User: The target is a histidine triad (HIT) family protein from Kaistella.

Target sequence: MASIFTKIVKGEISAYVIAEDAENLAFLDAMPLVEGHTLVIPKEETDFIFDLESEAYKNLWAFAQKVAKKLEVAYPAKRIAVAVVGLEVPHAHIHLIPISKMEDMNFKNARLEFSEEEYKRIQQRIVNSEALNL

Starting minibinder: KKLKNLKGKYDYVVAQFGYDEDDDEYFFKIVFPNSKDVDKFERIRGSSSDKEEALEELEEYIEEIEEEGAVAYDKEDFAGGTFRLSFKFQ

The two are predicted to dock like this:
Amino acid sequence: MASIFTKIVKGEISAYVIAEDAENLAFLDAMPLVEGHTLVIPKEETDFIFDLESEAYKNLWAFAQKVAKKLEVAYPAKRIAVAVVGLEVPHAHIHLIPISKMEDMNFKNARLEFSEEEYKRIQQRIVNSEALNL
Amino acid sequence: KKLKNLKGKYDYVVAQFGYDEDDDEYFFKIVFPNSKDVDKFERIRGSSSDKEEALEELEEYIEEIEEEGAVAYDKEDFAGGTFRLSFKFQ
């Protein structure tokens, strides 16, 4: 059975896409710890991120670096935190989280809820934070 | 005094101000994205426990950016008195 992230890649489930290249996709987390909490995934369904083929692994992280820089422009956060956990969805994903304190990336925190209109505003802020696109 | 020849090198500059609760410090960043080369993404950072001191230093950089021909076109406020100010060259 395809993962929920594969369904997003196929367009079967909608997501607030931030960036995309030939092999990778970035979109807003549906269960965010903070505003701007983003997931970066390979389009190829692989459970463990460390099981990706070497070139796919490198390309995923290079893409994640570019997405992190978009978030850094979009949000006045002290850092863009990076986490790989992988317990919730059996599809490799990198968390990118705008943080200014350690508590901001505590995965036990209550998750934020955004309306559709708020998600669109957040998406546009991140997409529009560059003079030139990725 | 440090910022020269920005026009033609960067299309877009972002000034940011925030608060670090862990260290109890106000921080700023000036971010210079470069869409042609991700390795040329540049940033200037500063911080102070005194809010007005941090804002004053940020404002000095903003004056330099404006002297180089950049014009603010967007400002966005966030929780906790943090904000982002975006500039582009005419």

Model: Every structure and effect here is computed rather than measured, with outcomes drawn from comparing predicted interfaces.

User: What do F17M, D22K and T82I do to the starting binder?

Model: Computed binding goes down sharply, so the start remains the reference, the best design so far. Binder loop residue D22 lies against target K101 and hydrogen bonds to the target's M102 backbone. Lysine loses that bond and only grazes K101, plausibly through charge repulsion. I82 gains contact with target P76, while position 17 stays marginal.

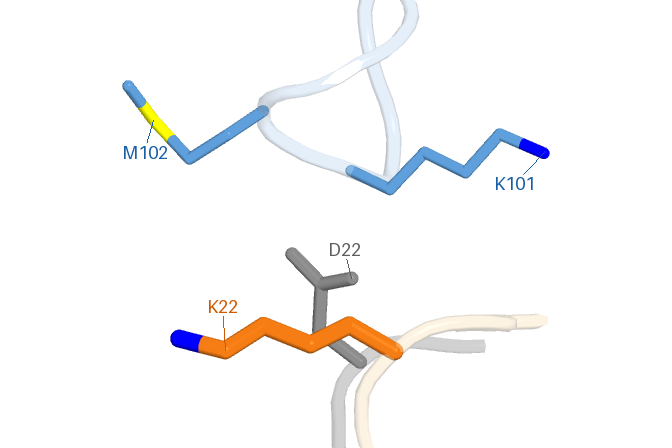
D22K beside target K101 and M102, with the old side chain gray, the new one orange and target residues blue. Dashes in these pictures mark polar contacts in a single prediction; the text goes by what most predictions agree on, which may be fewer bonds.

User: What about D22K with K29R and F41I?

Model: This step is a large predicted loss, with no reliable placement of the binder. In the reference, binder K29 pairs with target E72 and bonds to the A77 backbone, while binder F41 covers target K69, E72 and V73. The recurring D22K is a suspect, but is never tested alone.

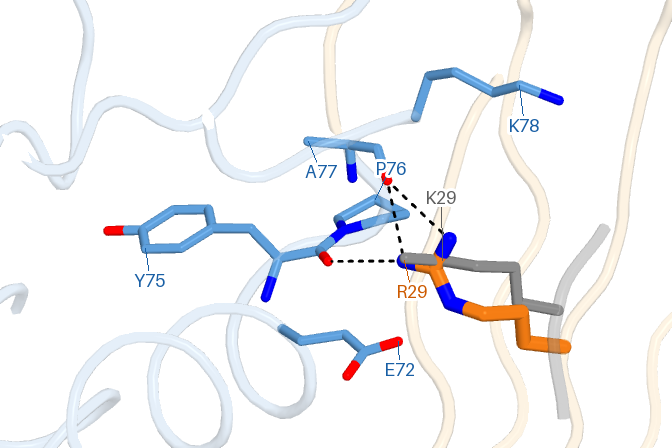
K29R near target E72, A77 and K78.

User: And Y12R, Q16A and S35T?

Model: The variant scores far below the reference, and its pose is uncertain. On the binder's first strand, Y12 rests against target V73, S129 and E130, and Q16 bonds to the target backbone at E72, V73 and Y75. Arginine replaces a ring with a flexible charge, and alanine removes the amide. Binder S35 has little contact to lose.

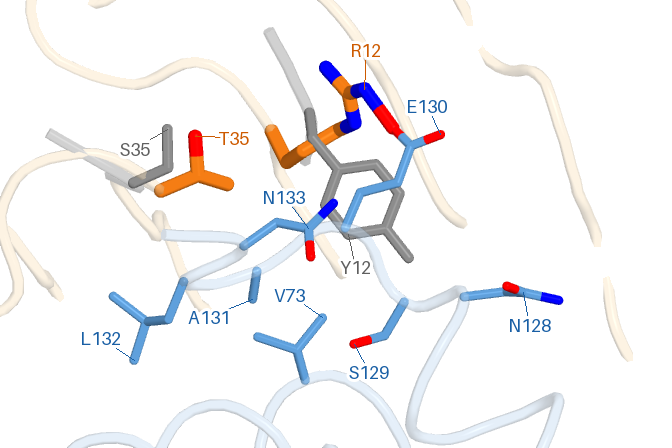
Y12R and S35T near target V73 and N128 through N133.

User: How does Y12R fare with V38A?

Model: The pair is predicted to be very harmful, leaving no dependable pose. Binder loop residue V38 touches target K69 and bonds to it through its own backbone, which alanine could still do. Losing the ring at binder position 12, as in the previous step, seems the likelier cause.

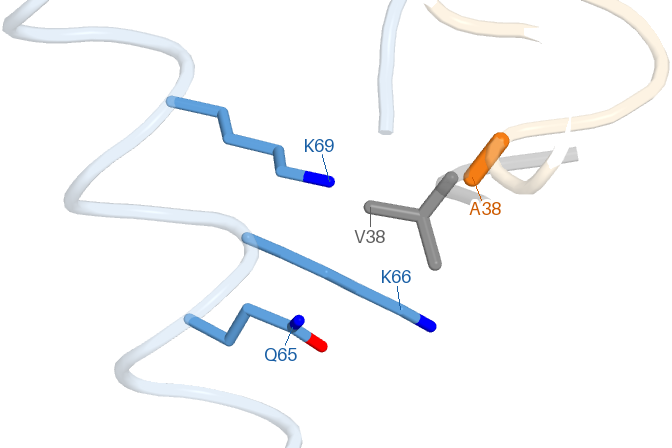
V38A overlaid on the reference pose, near target Q65, K66 and K69.

User: What if V38A comes with F27Y and V31L?

Model: Computed binding goes up, and this becomes the reference. On the binder's second strand, Y27 keeps the ring's contact with target A77 and K78, adding hydrogen bonds to target S100 and the P76 and K78 backbone. The longer L31 reaches target E72 and V73, where valine only brushes V73. Binder A38 keeps its backbone bond to target K69 and now meets target L132. Fuller packing and new bonds may both contribute.

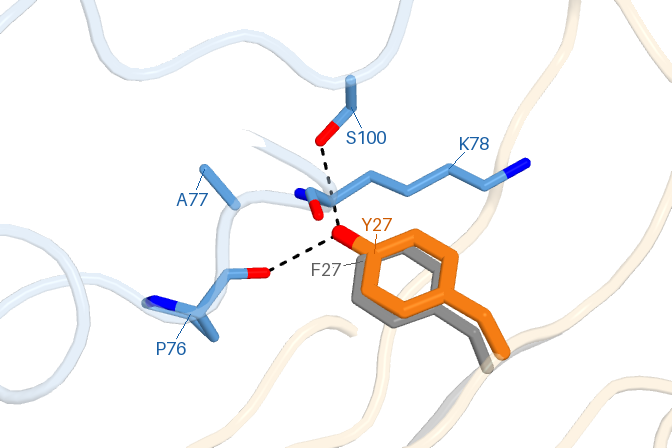
F27Y among target P76, A77, K78 and S100.

User: From there, what do K29Q, F41Q and E76L do?

Model: They bring a large predicted loss, and the complex is no longer modelled with confidence. The substitutions remove the charges that pair binder K29 with target E72 and binder E76 with target R125, along with the ring covering the target helix at K69 and V73. Any of these could matter.

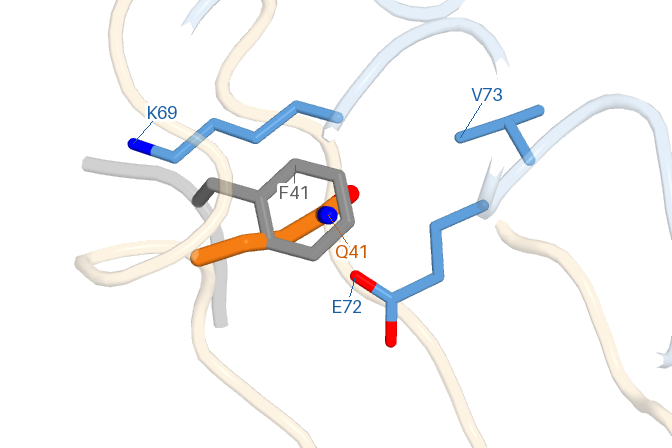
F41Q overlaid on the reference pose, near target K69, E72 and V73.

User: How about A38W, F83V and R84L?

Model: Computed binding falls steeply, without a trustworthy pose. Tryptophan may be too bulky where the binder loop approaches target K69 and L132. Leucine also cannot reproduce the hydrogen bonds from binder R84 to the target backbone at V73 and A74. Binder F83 only skims target P76.

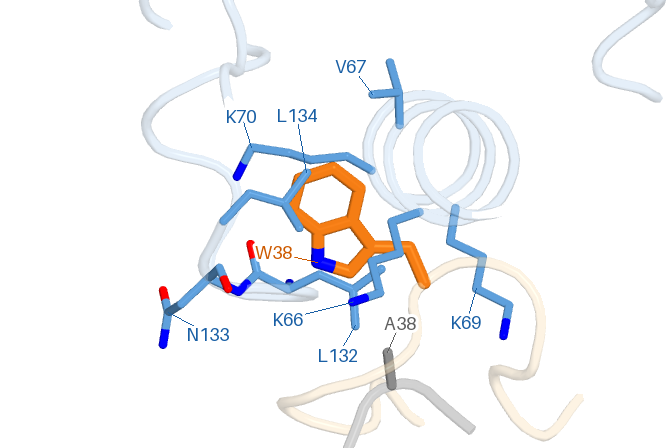
A38W overlaid on the reference pose, near target K66, K69 and L132.

User: What happens with D20N, E25A and L31K?

Model: This design scores far below the reference and cannot be placed reliably. Binder D20 and E25 both form salt bridges with target K78, and both lose their charge. L31K meanwhile puts a charge where leucine fits against target V73 and E72. Weaker attraction and poorer packing are both plausible causes.

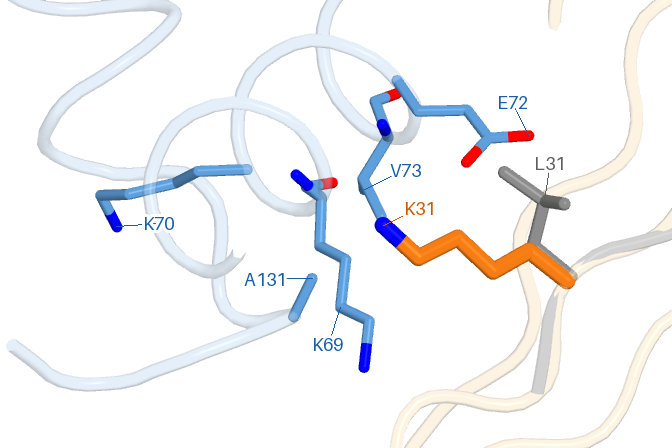
L31K overlaid on the reference pose, near target K69, E72 and V73.

User: And Q16N, Y27F and A38P?

Model: Together they are predicted to be harmless but no improvement, so the reference stays. Binder N16 still bonds to the target backbone at E72 and Y75, and P38 retains the backbone bond to target K69. Binder F27 gives up the hydroxyl's bonds but lies along target P76, A77 and K78. This suggests the ring matters more than the hydroxyl, though the other substitutions could be compensating.

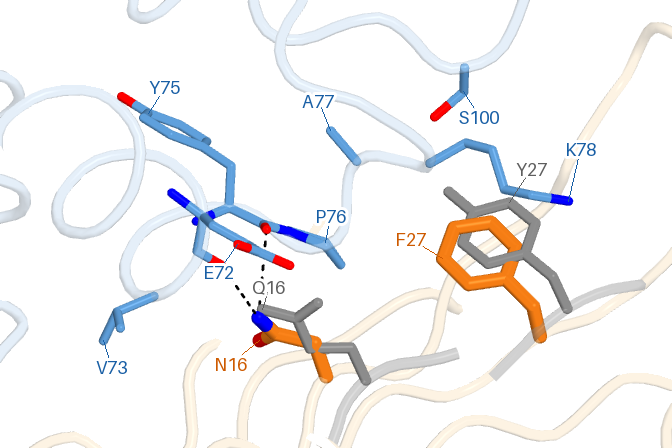
Q16N and Y27F near target E72, Y75, P76, K78 and S100.

User: What do F17M, D39R and F41Y give?

Model: A predicted loss. Binder Y41 keeps target K69 and V73 but loses E72, perhaps because the added hydroxyl shifts the ring. R39 makes no steady contact, whereas aspartate sits at the edge of target K69, a better match in charge. M17 stays peripheral. Binder A38 and T82 also part from target L132 and P76, respectively.

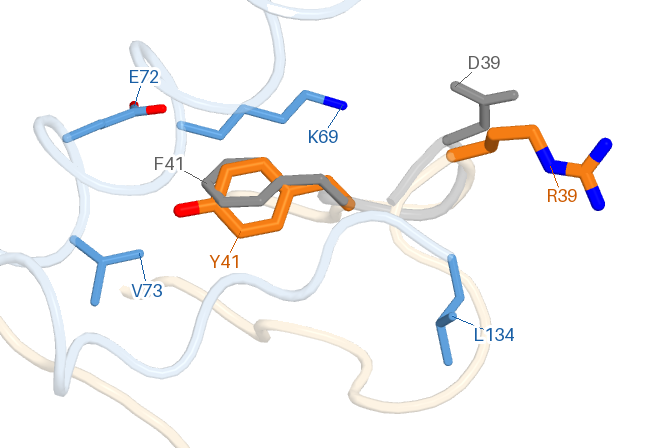
F41Y and D39R near target K69, E72, V73 and L134.

User: What about Q16S with S35T?

Model: The pair is predicted to be helpful and is carried forward as the reference. Serine stays against target P76 but drops glutamine's bonds to the target backbone. Binder K29 trades its salt bridge with target E72 for bonds to the E72 and Y75 backbone, possibly using the vacated room. Binder T35 only brushes the target's tail. These contacts do not clearly explain the gain.

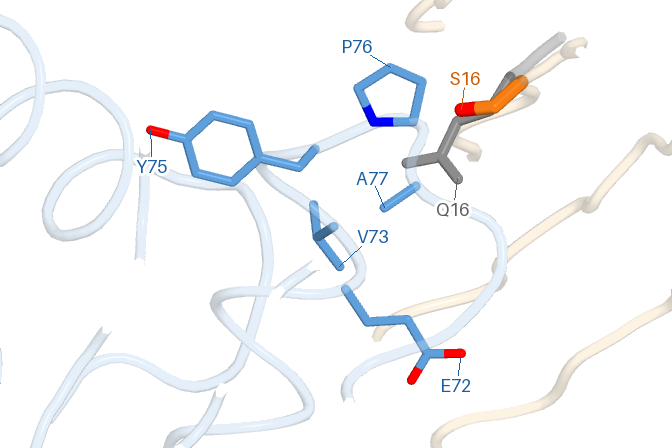
Q16S near target E72, V73, Y75 and P76.

User: How do D20M and E76D fare?

Model: Computed binding drops a long way, and the pose becomes uncertain. Methionine cannot replace the salt bridge from binder D20 to target K78. E76D keeps its charge, but the shorter side chain may struggle to reach target R125.

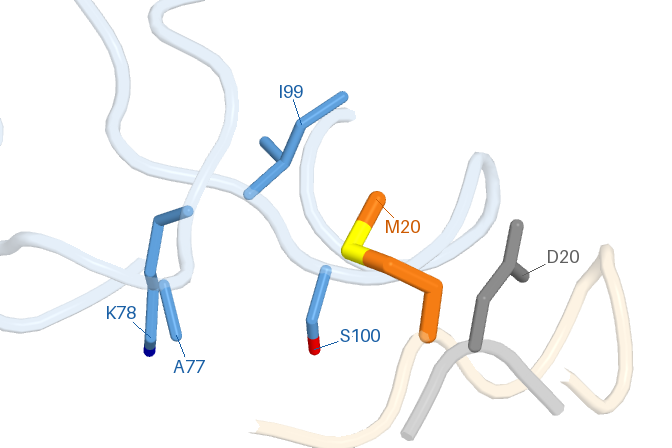
D20M near target A77, K78, I99 and S100.

User: And S16Q, Y27W and D77E?

Model: This step scores above the reference and replaces it. Binder W27 spreads across target P76, A77 and K78 without tyrosine's hydrogen bonds, which fits the idea that this loop suits a broad aromatic face. The restored Q16 bonds to the target's E72 backbone, binder K29 regains its salt bridge to E72, and binder S86 gains a bond to target E130. Binder E77 has no steady target contact. No substitution can be credited alone.

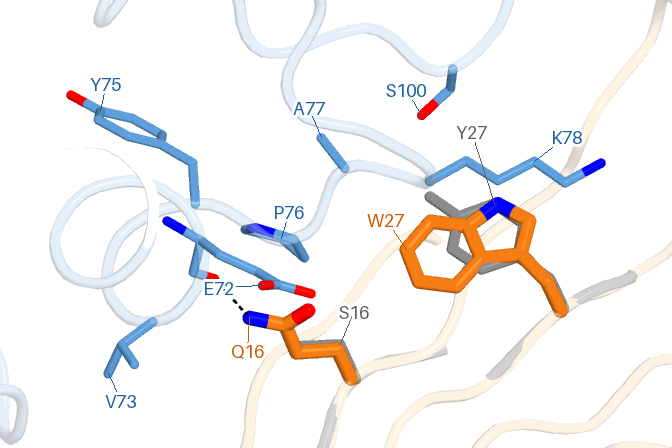
Y27W and S16Q near target E72, P76, A77 and K78.

User: What follows from V14A and E76D?

Model: Computed binding goes down. Alanine loses valine's contact with target E130, and binder D76 hardly reaches target R125, so that salt bridge disappears. Binder Y73, R84 and S86 also lose their polar links to E130. Side-chain reach seems to matter at one or both of these strand positions.

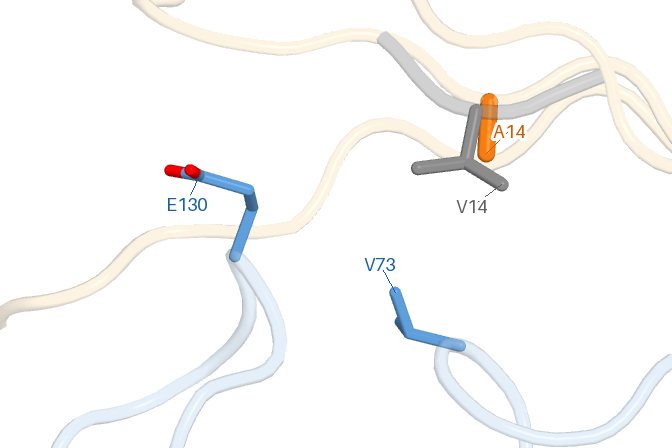
V14A near target V73 and E130.

User: What about D22E, D23V and K29Y?

Model: The predicted loss is large. Binder E22 still touches target K101 but loses the bond to the M102 backbone, so keeping the charge may not suffice. Binder V23 cannot form aspartate's salt bridge with target K78. Binder Y29 finds hydrogen bonds to target R79 and the K78 backbone but forfeits the pairing with target E72. The new bonds apparently do not make up the difference.

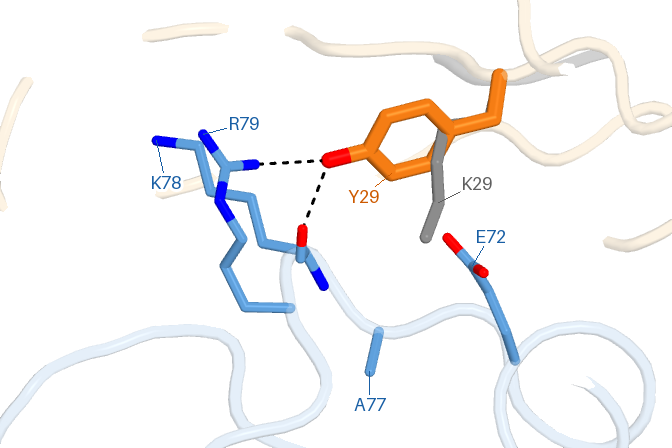
K29Y near target E72, A77, K78 and R79.

User: And L31K with R43W?

Model: They are predicted to be very harmful, with no credible pose. R43W removes a salt bridge from the binder's third strand to target E72. Binder K31 might in principle pair with that glutamate, but it sacrifices leucine's hydrophobic fit against target V73. Both designs containing L31K fare badly, though neither isolates it.

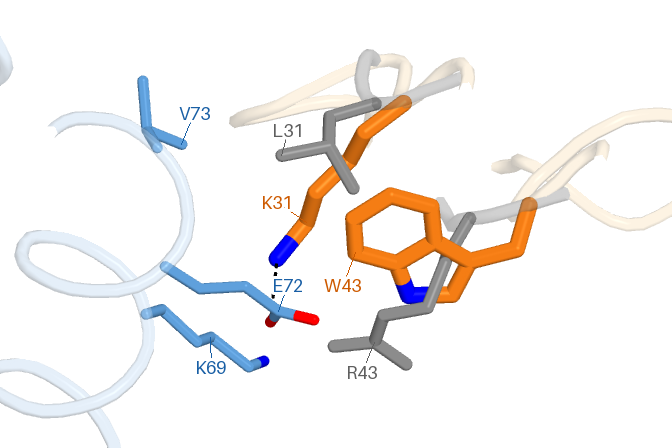
L31K and R43W near target K69, E72 and V73.

User: What do Y19L, K29W and T35Y do?

Model: The result scores below the reference. Binder W29 bonds to the target backbone at A77 and K78 but, like tyrosine, loses the salt bridge to target E72, a plausible cost. Binder Y35 adds a main-chain hydrogen bond with target A131, while position 19 stays at the fringe of target S100.

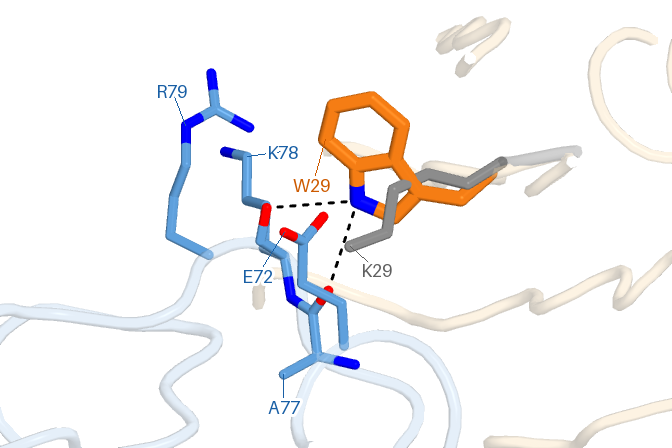
K29W near target E72, A77, K78 and R79.

User: How about D22I, T35K and T82W?

Model: Computed binding goes down heavily, and no pose is convincing. Isoleucine removes the acidic, hydrogen-bonding side chain beside target K101 and M102. Tryptophan may crowd target P76, which binder T82 already touches, and T35K adds a charge near the target's tail. Their effects cannot be separated.

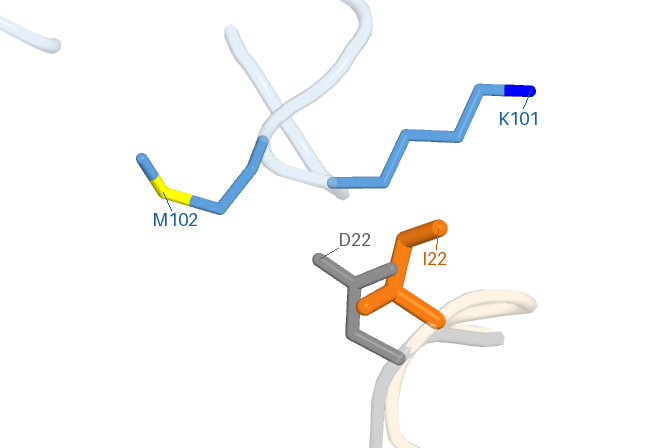
D22I overlaid on the reference pose, beside target K101 and M102.

User: Which design is best overall, and what does this target want from a binder?

Model: The best is the reference formed by S16Q, Y27W and D77E. It scores far above the start and has a confidently predicted interface. Its net substitutions are F27W, V31L, S35T, V38A and D77E.

Final sequence: KKLKNLKGKYDYVVAQFGYDEDDDEYWFKILFPNTKDADKFERIRGSSSDKEEALEELEEYIEEIEEEGAVAYDKEEFAGGTFRLSFKFQ

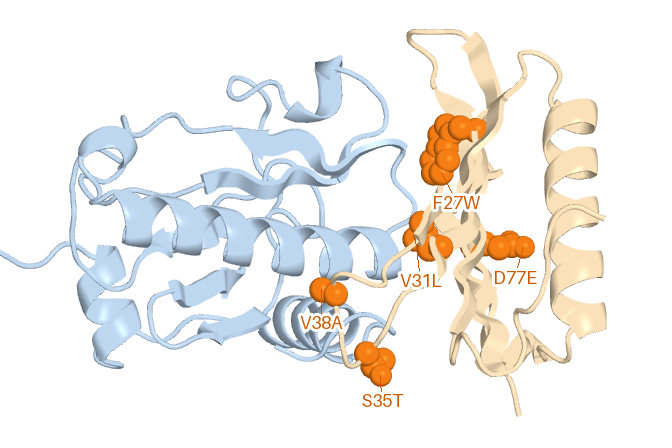
The final complex, with the target pale blue, the binder pale orange and side chains that differ from the start as orange spheres.

The predictions favor an aromatic ring at binder position 27, tryptophan in the best design, across the target's P76 to K78 loop. They favor binder L31 and F41 against the target helix around V73, Y12 and V14 beside target E130, and a compact residue at 38 whose backbone can bond to target K69. Position 16 accepts glutamine, asparagine or serine in the combinations tried.

Around that packing, they favor matched charges: binder D20, D23 and E25 around target K78, binder E21 and D22 beside target K101, binder K29 and R43 facing target E72, binder E76 reaching target R125, and binder R84 near target E130.

The changes to avoid appear to be neutralizing or reversing those charges, altering the length of the acids at 22 and 76, placing a positive charge at 12 or 31, and adding large rings at 29, 38 or 82. Because the substitutions come in groups, each of these preferences remains an inference.